The target is a bacterial carboxymuconolactone decarboxylase-like domain-containing protein.

Target sequence: MSNAFEFKNCPYPIREDIQTEYGNFWERLSRPGSWWTGKERVAIAEESRAALACEHCIQRKEALSPNSVAGEHQTVTDLPEAAVDAVHRIITDQTRITRQWVEGLPEQGISTEAYVELTGIVVCVFSIDEFHRALGLEIEPLPEPQSGSPDHYRPPQAESGAGFVPMLPREGLTGKEADLWPGGRSANVIRALSLVPAAVKDWLAVSSAQYLPVTAMGNYVKHEGRAINRMQMELVASRVSAINECFY

Starting minibinder: GITEEDFREFLRELIRAAANGDDDLDDIFDEFFDRYGDDDDDDERRLFKALLIAFAYLYALLINAFRVP

This is the structural model for those sequences.
């Protein structure tokens, strides 16, 4: 039985921490989550991969309004239609997702918590897949789903805020979420998943694997040793801040 | 040399391109590192490029799905 992310067909070495954290995420993906079963979570990942070839999504992206295009997705799973549509929008048309559309999902049978968990899966899978594509590698086969029921956990400190969904406060977390993010304070980007704390943990773990240590950055740009090292350290400290400055 | 502000600007450009659905992330990376780097065939440079592109999408999709500030 082969392990995930062995990179056997990669002609250059892949850091062991990347293999470990991607493999750990695959294992967590296969398990029941808070709001989706393991089978449904793997299906969400399958739909995220299929979305790039969906003819309905191609036509919708060309339209002036994404809500005015008739038709059905070329779905590859048994997920509810609203979940398939959500996955496909995040992959193919995320710049046109609106508050009104997100707030309408519960009427279509997709709770806000389920949307948050679904989004966390899509984002992490797409990021891992784009790592493979950037290296010219085949994307990793999805794991076999594990049985079990979701725990339906919603953290008690969740509050309405600036984004499209409720989130935990930036700081002052107590109880099960007391240590959810490093340093005791989070920016809005990391908070975005906090309605489903396990999704925050997944995102942080994948993010940590995609961090380059300061010494590795210096090796890529030999003329810039000390300055490059400082920039790598500042990249970790500033990555959420840079996103906030760029997009709001 | 590369300054902290140069690298922050590069990162913002990369993440903005990912968030806009642009498919030129490779070119953004290569232009920055051709300006400041020695070798564009290095396996470590290829790995760094792949990690930064993956990182940009990890943020960009999340921002757009929830429209956080």
């Amino acid at each position: 039985m082969s392990n995930a992310f062995e990179f056997k067909n990669c002609p250059y070495p892949i850091r062991e921490d990347i293999q470990t954290e991607y493999g750990n995420f695959w294992e967590r993906l296969s398990r029941p989550g808070s709001w989706w079963t393991g089978k449904e979570r793997v299906a969400i990942a399958e739909e995220s991969r299929a979305a790039l070839a969906c003819e309905h999504c191609i036509q919708r992206k060309e339209a002036l309004s994404p809500n005015s295009v008739a038709g059905e997705h070329q779905t590859v799973t048994d997920l509810p239609e609203a979940a398939v549509d959500a996955v496909h929008r995040i992959i193919t048309d995320q710049t046109r997702i609106t508050r009104q559309w997100v707030e309408g999902l519960p009427e279509q049978g997709i709770s806000t918590e389920a949307y948050v968990e679904l989004t966390g899966i899509v984002v992490c899978v797409f990021s891992i897949d784009e790592f493979h594509r950037a290296l010219g590698l085949e994307i990793e086969p999805l794991p076999e789903p594990q049985s079990g029921s979701p725990d339906h956990y919603r953290p008690p400190q969740a509050e309405s805020g600036a984004g499209f969904v409720p989130m935990l406060p930036r700081e002052g977390l107590t109880g099960k979420e007391a240590d959810l993010w490093p340093g005791g304070r989070s920016a809005n980007v990391i908070r975005a998943l906090s309605l489903v704390p396990a999704a925050v943990k997944d995102w942080l773990a994948v993010s940590s694997a995609q961090y380059l240590p300061v010494t590795a950055m210096g090796n890529y740009v030999k003329h810039e040793g000390r300055a490059i090292n400082r920039m790598q350290m500042e990249l970790v400290a500033s990555r959420v801040s840079a996103i906030n400055e760029c997009f709001y | 040399g590369i300054t902290e502000e140069d690298f922050r600007e590069f990162l913002r450009e990369l993440i903005r391109a990912a968030a806009n659905g642009d498919d030129d992330l490779d070119d953004i990376f290569d232009e920055f590192f051709d300006r400041y780097g020695d070798d564009d065939d290095d396996d470590e440079r290829r790995l760094f490029k792949a990690l930064l592109i993956a990182f940009a999408y990890l943020y960009a999709l999340l921002i757009n799905a929830f429209r956080v500030p």

Every structure and binding outcome here comes from prediction, and nothing has been measured.

Trial 1 changes the binder's glutamate 44 to arginine, alanine 54 to methionine and phenylalanine 66 to methionine. Carrying these edits, the binder is predicted to interact far more weakly than the starting design, which remains the running best. Ala54 lies against the target's Phe131, its backbone hydrogen-bonded to Ser127. Methionine loses both contacts and the binder shifts, suggesting too little room. Met66 keeps most of the ring's pocket but misses the target's Leu193, while position 44 has no steady partner either way.

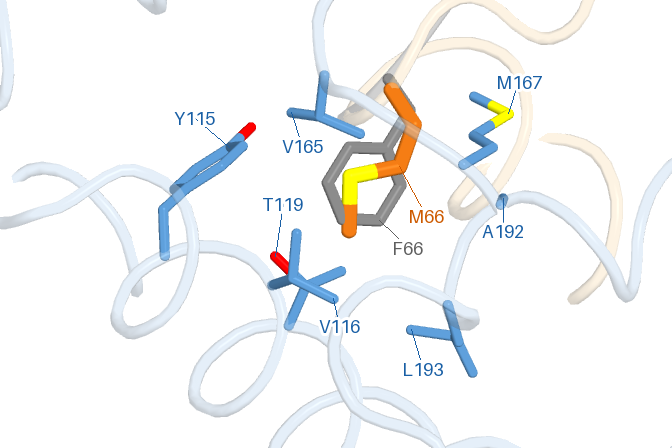
Phenylalanine 66 to methionine, with the old side chain gray, the new one orange, and target residues including Tyr115, Val116 and Leu193 blue. In every panel, a dashed line is a polar contact in that particular model; the text follows the consensus of the predictions, so the two can differ.

Trial 2 changes leucine 52 to phenylalanine and leucine 61 to tryptophan, both in the binder's third helix. Against the target, this form is predicted to perform worse than the running best. Phe52 gains the target's Arg239. Trp61 keeps the target's Ile90 and Phe126 but trades Val123 for Ile91 and Gln94, perhaps because its broad rings cannot settle where leucine does.

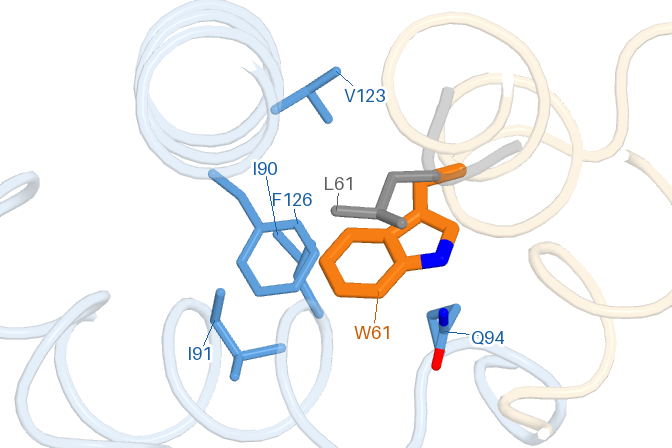
Leucine 61 to tryptophan, beside the target's Ile90, Gln94, Val123 and Phe126.

When trial 3 introduces leucine 47 to methionine and alanine 50 to leucine, predicted binding is greatly weakened. Met47 extends to the target's Tyr12 and Ile14, but Leu50 exchanges Phe131 for Ala134. The binder's Ala54 also loses Phe131, so the added bulk may hold the third helix away from that ring.

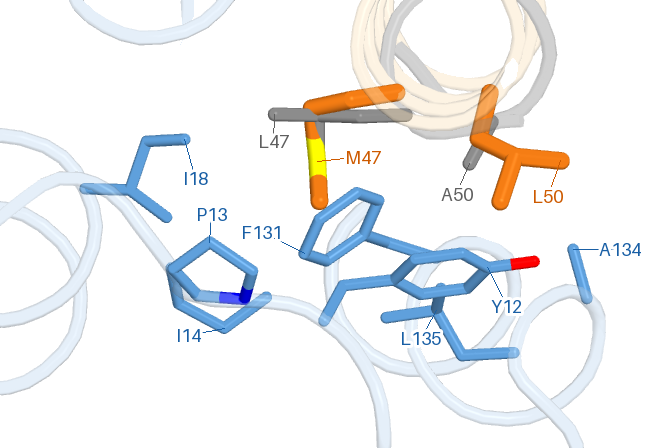
Leucine 47 to methionine and alanine 50 to leucine, near the target's Tyr12, Phe131 and Leu135.

Assuming the binder acquires isoleucine 15 to valine and phenylalanine 66 to histidine in trial 4, the complex is expected to be about as stable as before. Val15 still meets the target's Phe247. His66 keeps a flat ring in the pocket and hydrogen-bonds to the target's Thr119 and Ala192 backbone, which may offset losing Leu193. Neither edit is kept.

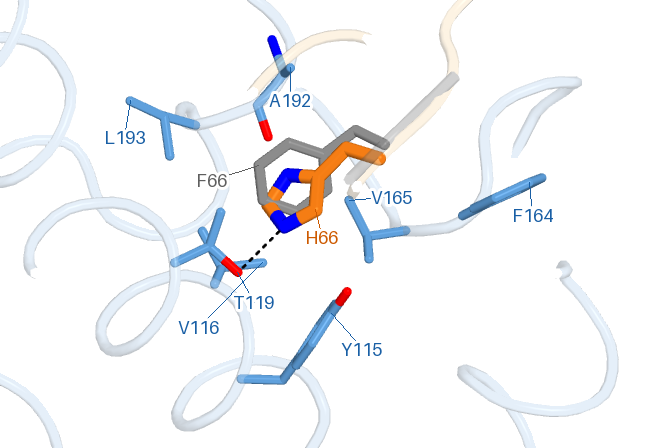
Phenylalanine 66 to histidine, among the target's Thr119, Ala192 and Leu193.

Trial 5 changes arginine 45 to methionine, arginine 46 to tryptophan and arginine 67 to methionine. The modelled interaction is far weaker than that of the running best. Position 45 stays out of contact, and Trp46 adds the target's Leu135. In the binder's tail, Met67 cannot reproduce arginine's hydrogen bonds to the target backbone at Thr95 and Ile97. The binder moves, and no edit can be blamed alone.

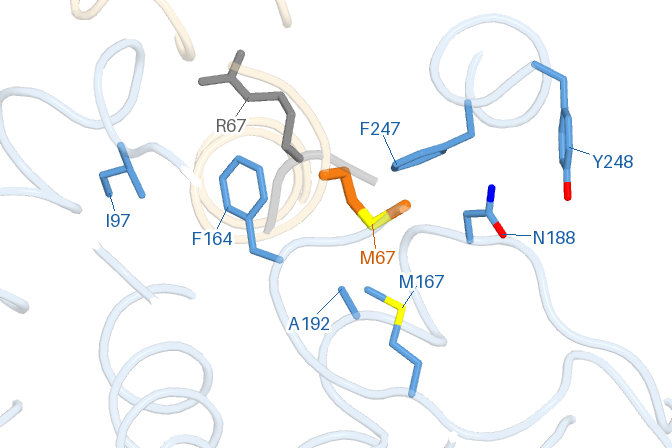
Arginine 67 to methionine, with the target's Ile97 and Phe164.

In trial 6, the form with isoleucine 2 to phenylalanine, phenylalanine 7 to leucine and leucine 47 to arginine is predicted to perform worse than the running best. The binder repositions, with Phe2 reaching the target's Val221 and Leu7 leaving Leu235 for Met217 and Val236. Arg47 hydrogen-bonds to the target's Pro13 backbone but abandons Phe131, plausibly a poor exchange for hydrophobic contact.

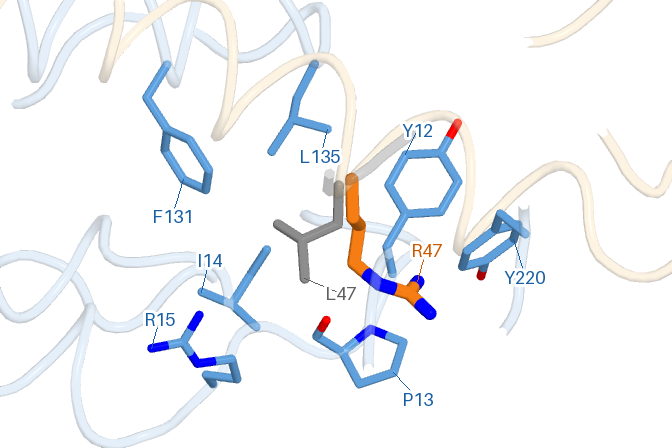
Leucine 47 to arginine, near the target's Tyr12, Pro13 and Phe131.

Trial 7 introduces glutamate 4 to proline and tyrosine 59 to threonine, and predicted binding improves. Proline, often comfortable at the start of a helix, meets the target's Glu234, where glutamate had no steady partner. Thr59 only grazes the target's Val189 and Trp203, which tyrosine contacted fully. The binder's second helix gains contacts with the target's Ile228 and Met231, so removing bulk may let it settle better. Both edits enter the running best.

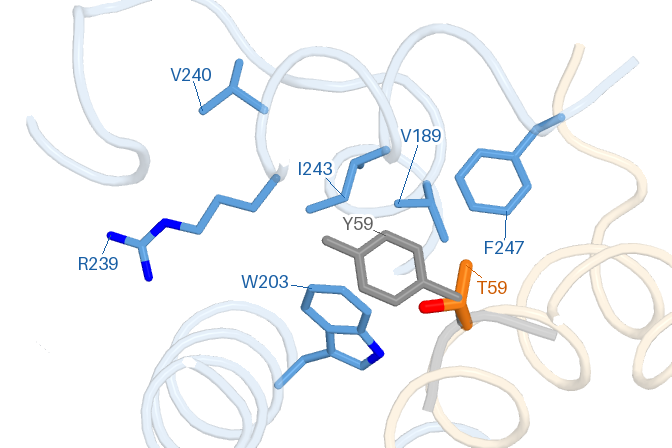
Tyrosine 59 to threonine, facing the target's Val189, Trp203 and Ile243.

With phenylalanine 7 to tryptophan and proline 69 to serine in trial 8, the complex is expected to be more stable. Position 7, in the first helix, leaves the target's Met231, Glu234 and Leu235 for Tyr211, Val214 and Met217. Tryptophan offers both a broad nonpolar face and a hydrogen-bond donor, which here engages Tyr211. Ser69 simply preserves a backbone bond to the target's Asn188, making Trp7 the likelier contributor. Both are carried forward.

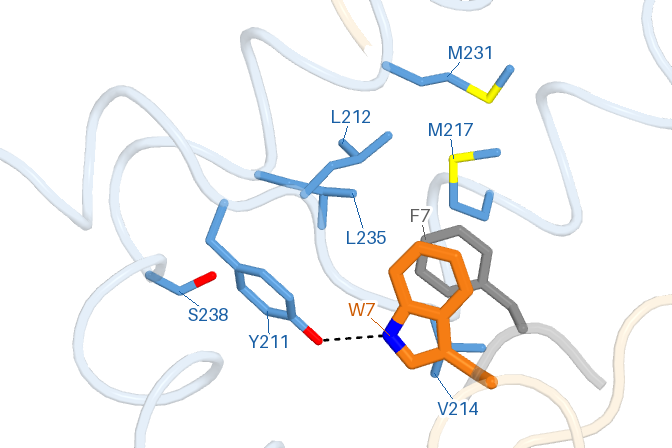
Phenylalanine 7 to tryptophan, with the target's Tyr211, Val214, Met217 and Met231.

Carrying phenylalanine 33 to glutamate and alanine 54 to leucine in trial 9, the binder is predicted to interact far more weakly than the running best. Glu33, in the second helix, loses the ring's hydrophobic contact with the target's Met217. Leu54, like methionine earlier, gives up the target's Ser127 and Phe131 as the binder shifts. The repetition suggests that position 54 needs to stay small.

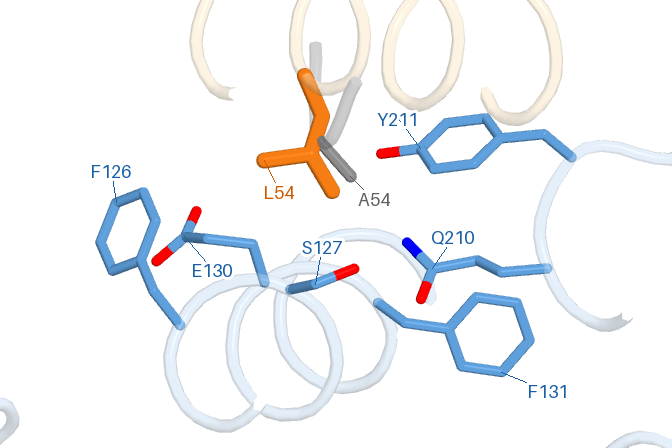
Alanine 54 to leucine, beside the target's Ser127, Glu130 and Phe131.

Trial 10 changes alanine 19 to serine and arginine 67 to isoleucine. This form is predicted to perform much worse than the running best. Ser19 retains the backbone bond to the target's Gln94. Ile67 loses arginine's hydrogen bonds and meets the target's Phe247 instead of Phe164. As with methionine, a bulky nonpolar residue here accompanies a displaced binder.

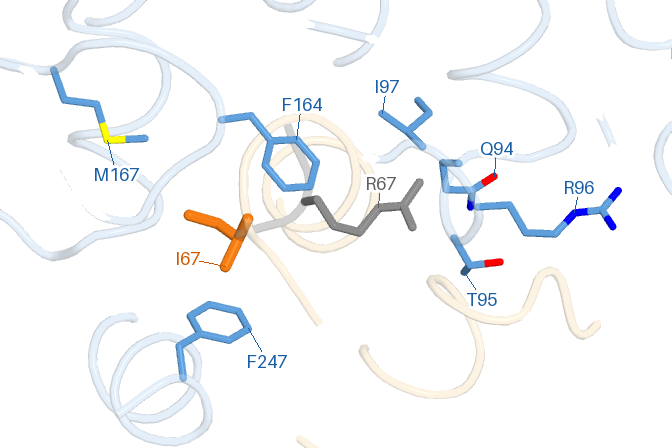
Arginine 67 to isoleucine, with the target's Thr95, Ile97, Phe164 and Phe247.

When trial 11 introduces leucine 11 to arginine, leucine 58 to glutamate and phenylalanine 66 to tyrosine, modelled binding is sharply weakened. Glu58 hydrogen-bonds to the target's Ser127 and Gln210 but loses Val123, Cys124, Val206 and Ser207. Placing a charge in this largely nonpolar pocket is probably costly. Arg11 also leaves the target's Tyr211 for Ser238, and Tyr66 loses Tyr115 and the backbone bond to Phe164.

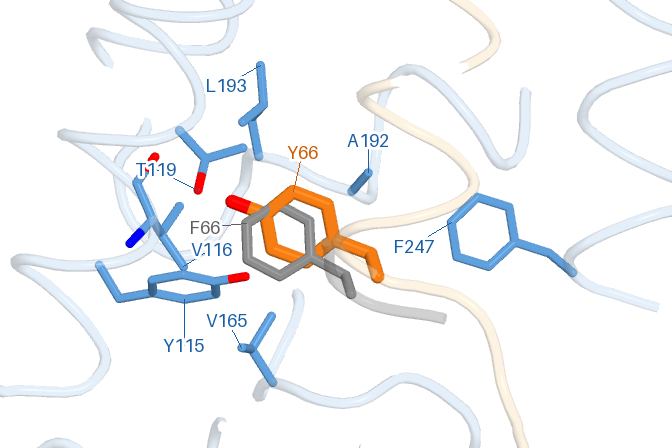
Phenylalanine 66 to tyrosine, among the target's Tyr115, Thr119 and Leu193.

Assuming the binder acquires arginine 45 to tryptophan and phenylalanine 66 to valine in trial 12, the predicted complex is less stable. Position 45 again finds no steady partner. Val66 keeps the backbone bond to the target's Phe164 but no longer reaches Tyr115, Val116, Thr119 or Leu193, probably leaving the pocket underfilled.

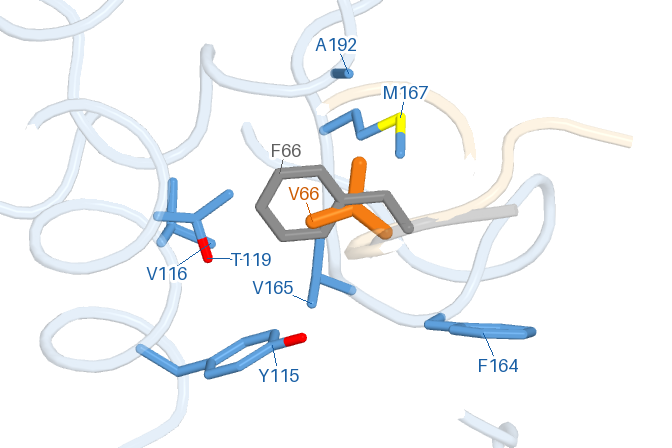
Phenylalanine 66 to valine, with the target's Tyr115, Phe164 and Val165.

Trial 13 changes alanine 19 to valine and glutamate 44 to lysine. The computed interaction roughly matches that of the running best, which is retained. Val19 loses the backbone bond to the target's Gln94. Glu44 by now forms a salt bridge with the target's Arg226, whereas lysine rests against Tyr220. Neither polar link appears essential.

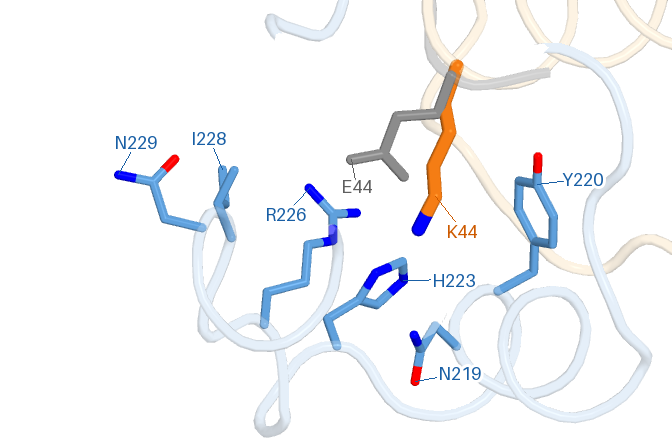
Glutamate 44 to lysine, near the target's Tyr220 and Arg226.

In trial 14, the form with leucine 11 to histidine, aspartate 40 to methionine and arginine 67 to glycine is predicted to outperform the running best. His11 keeps the target's Tyr211 and adds Cys246, while the binder's Trp7 moves its hydrogen bond to the backbone of target Leu212. Met40 has no steady contact. Gly67 gives up arginine's hydrogen bonds, so their loss alone seems not to explain trials 5 and 10. Glycine may let the tail bend in ways methionine and isoleucine cannot, though its contribution is not isolated. All three edits are kept.

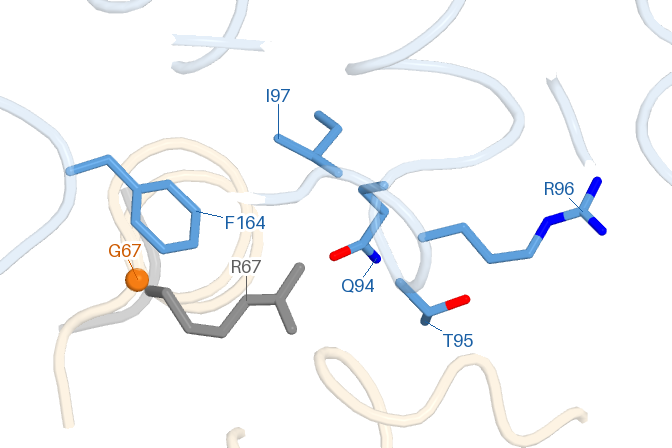
Arginine 67 to glycine, beside the target's Thr95, Ile97 and Phe164.

Trial 15 introduces alanine 50 to tyrosine, alanine 60 to threonine and phenylalanine 66 to glutamine, and predicted binding is greatly weakened. The binder cannot be placed reliably, so its new contacts are unknown. Tyr50 might crowd the target's Phe131 and Leu135, and Gln66 replaces a well-enclosed ring with a flexible polar chain. Ala60 only brushed the target's Gln94.

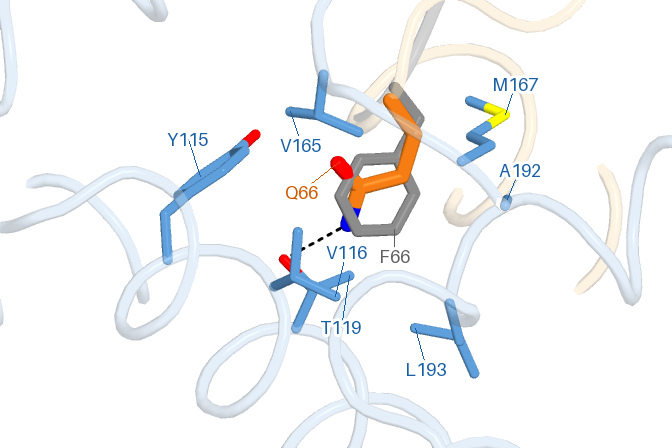
Phenylalanine 66 to glutamine, with the target's Tyr115, Val116 and Leu193.

With alanine 18 to valine and leucine 51 to isoleucine in trial 16, the complex is expected to be about as stable as before. Val18 keeps its backbone bond to the target's Gln94. Ile51 retains the target's Phe131 and Gln210 and adds Ile18, a conservative exchange that the site seems to tolerate. Neither edit is adopted.

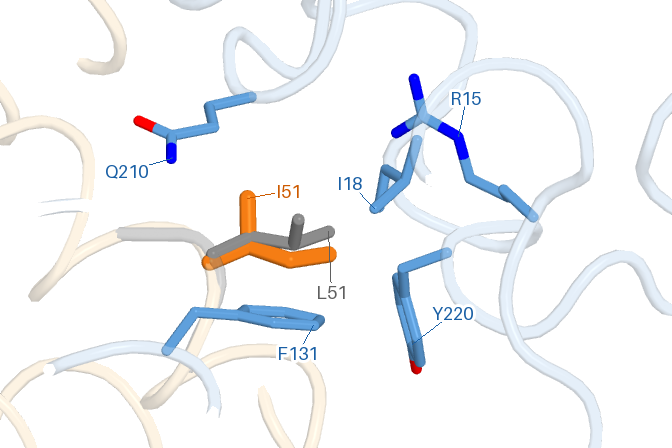
Leucine 51 to isoleucine, near the target's Ile18, Phe131 and Gln210.

The overall best is the design from trial 14, which also carries the edits of trials 7 and 8. It is predicted to bind far better than the start, with a confidently modelled interface.

Final minibinder: GITPEDWREFHRELIRAAANGDDDLDDIFDEFFDRYGDDMDDDERRLFKALLIAFAYLTALLINAFGVS

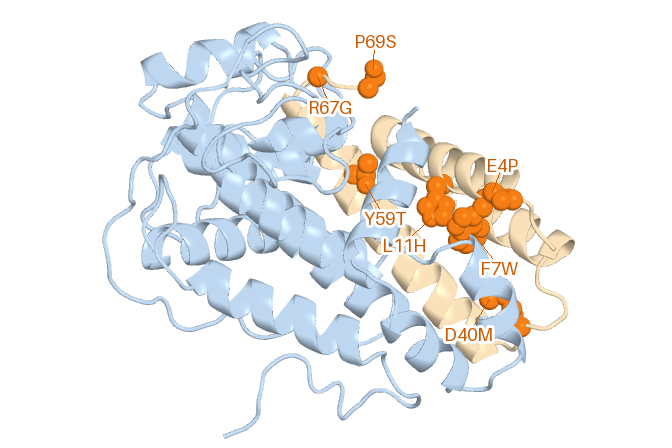
The final complex, with the target pale blue, the binder pale orange and side chains that differ from the start as orange spheres.

For this target, the predictions favor a largely hydrophobic third helix. Leu58 sits among the target's Val123, Trp203 and Val206, with the binder's Leu61 and Leu62 extending that surface. Small alanines at binder positions 50 and 54, alongside Leu47 and leucine or isoleucine at 51, suit the target's Phe131. Binder position 66 favors a compact ring, phenylalanine or histidine, beside the target's Tyr115 and Thr119. In the first helix, Trp7 and His11 suit the target's surface around Leu212 and Tyr211, while the binder's Thr59 and Gly67 show that smaller residues can accompany gains.

The predictions disfavor bulk at binder positions 50, 54 and 61, charge at 47 and 58, methionine or isoleucine at 67, and tyrosine or the ringless residues tried at 66. Because every trial combines edits, these preferences remain inferences.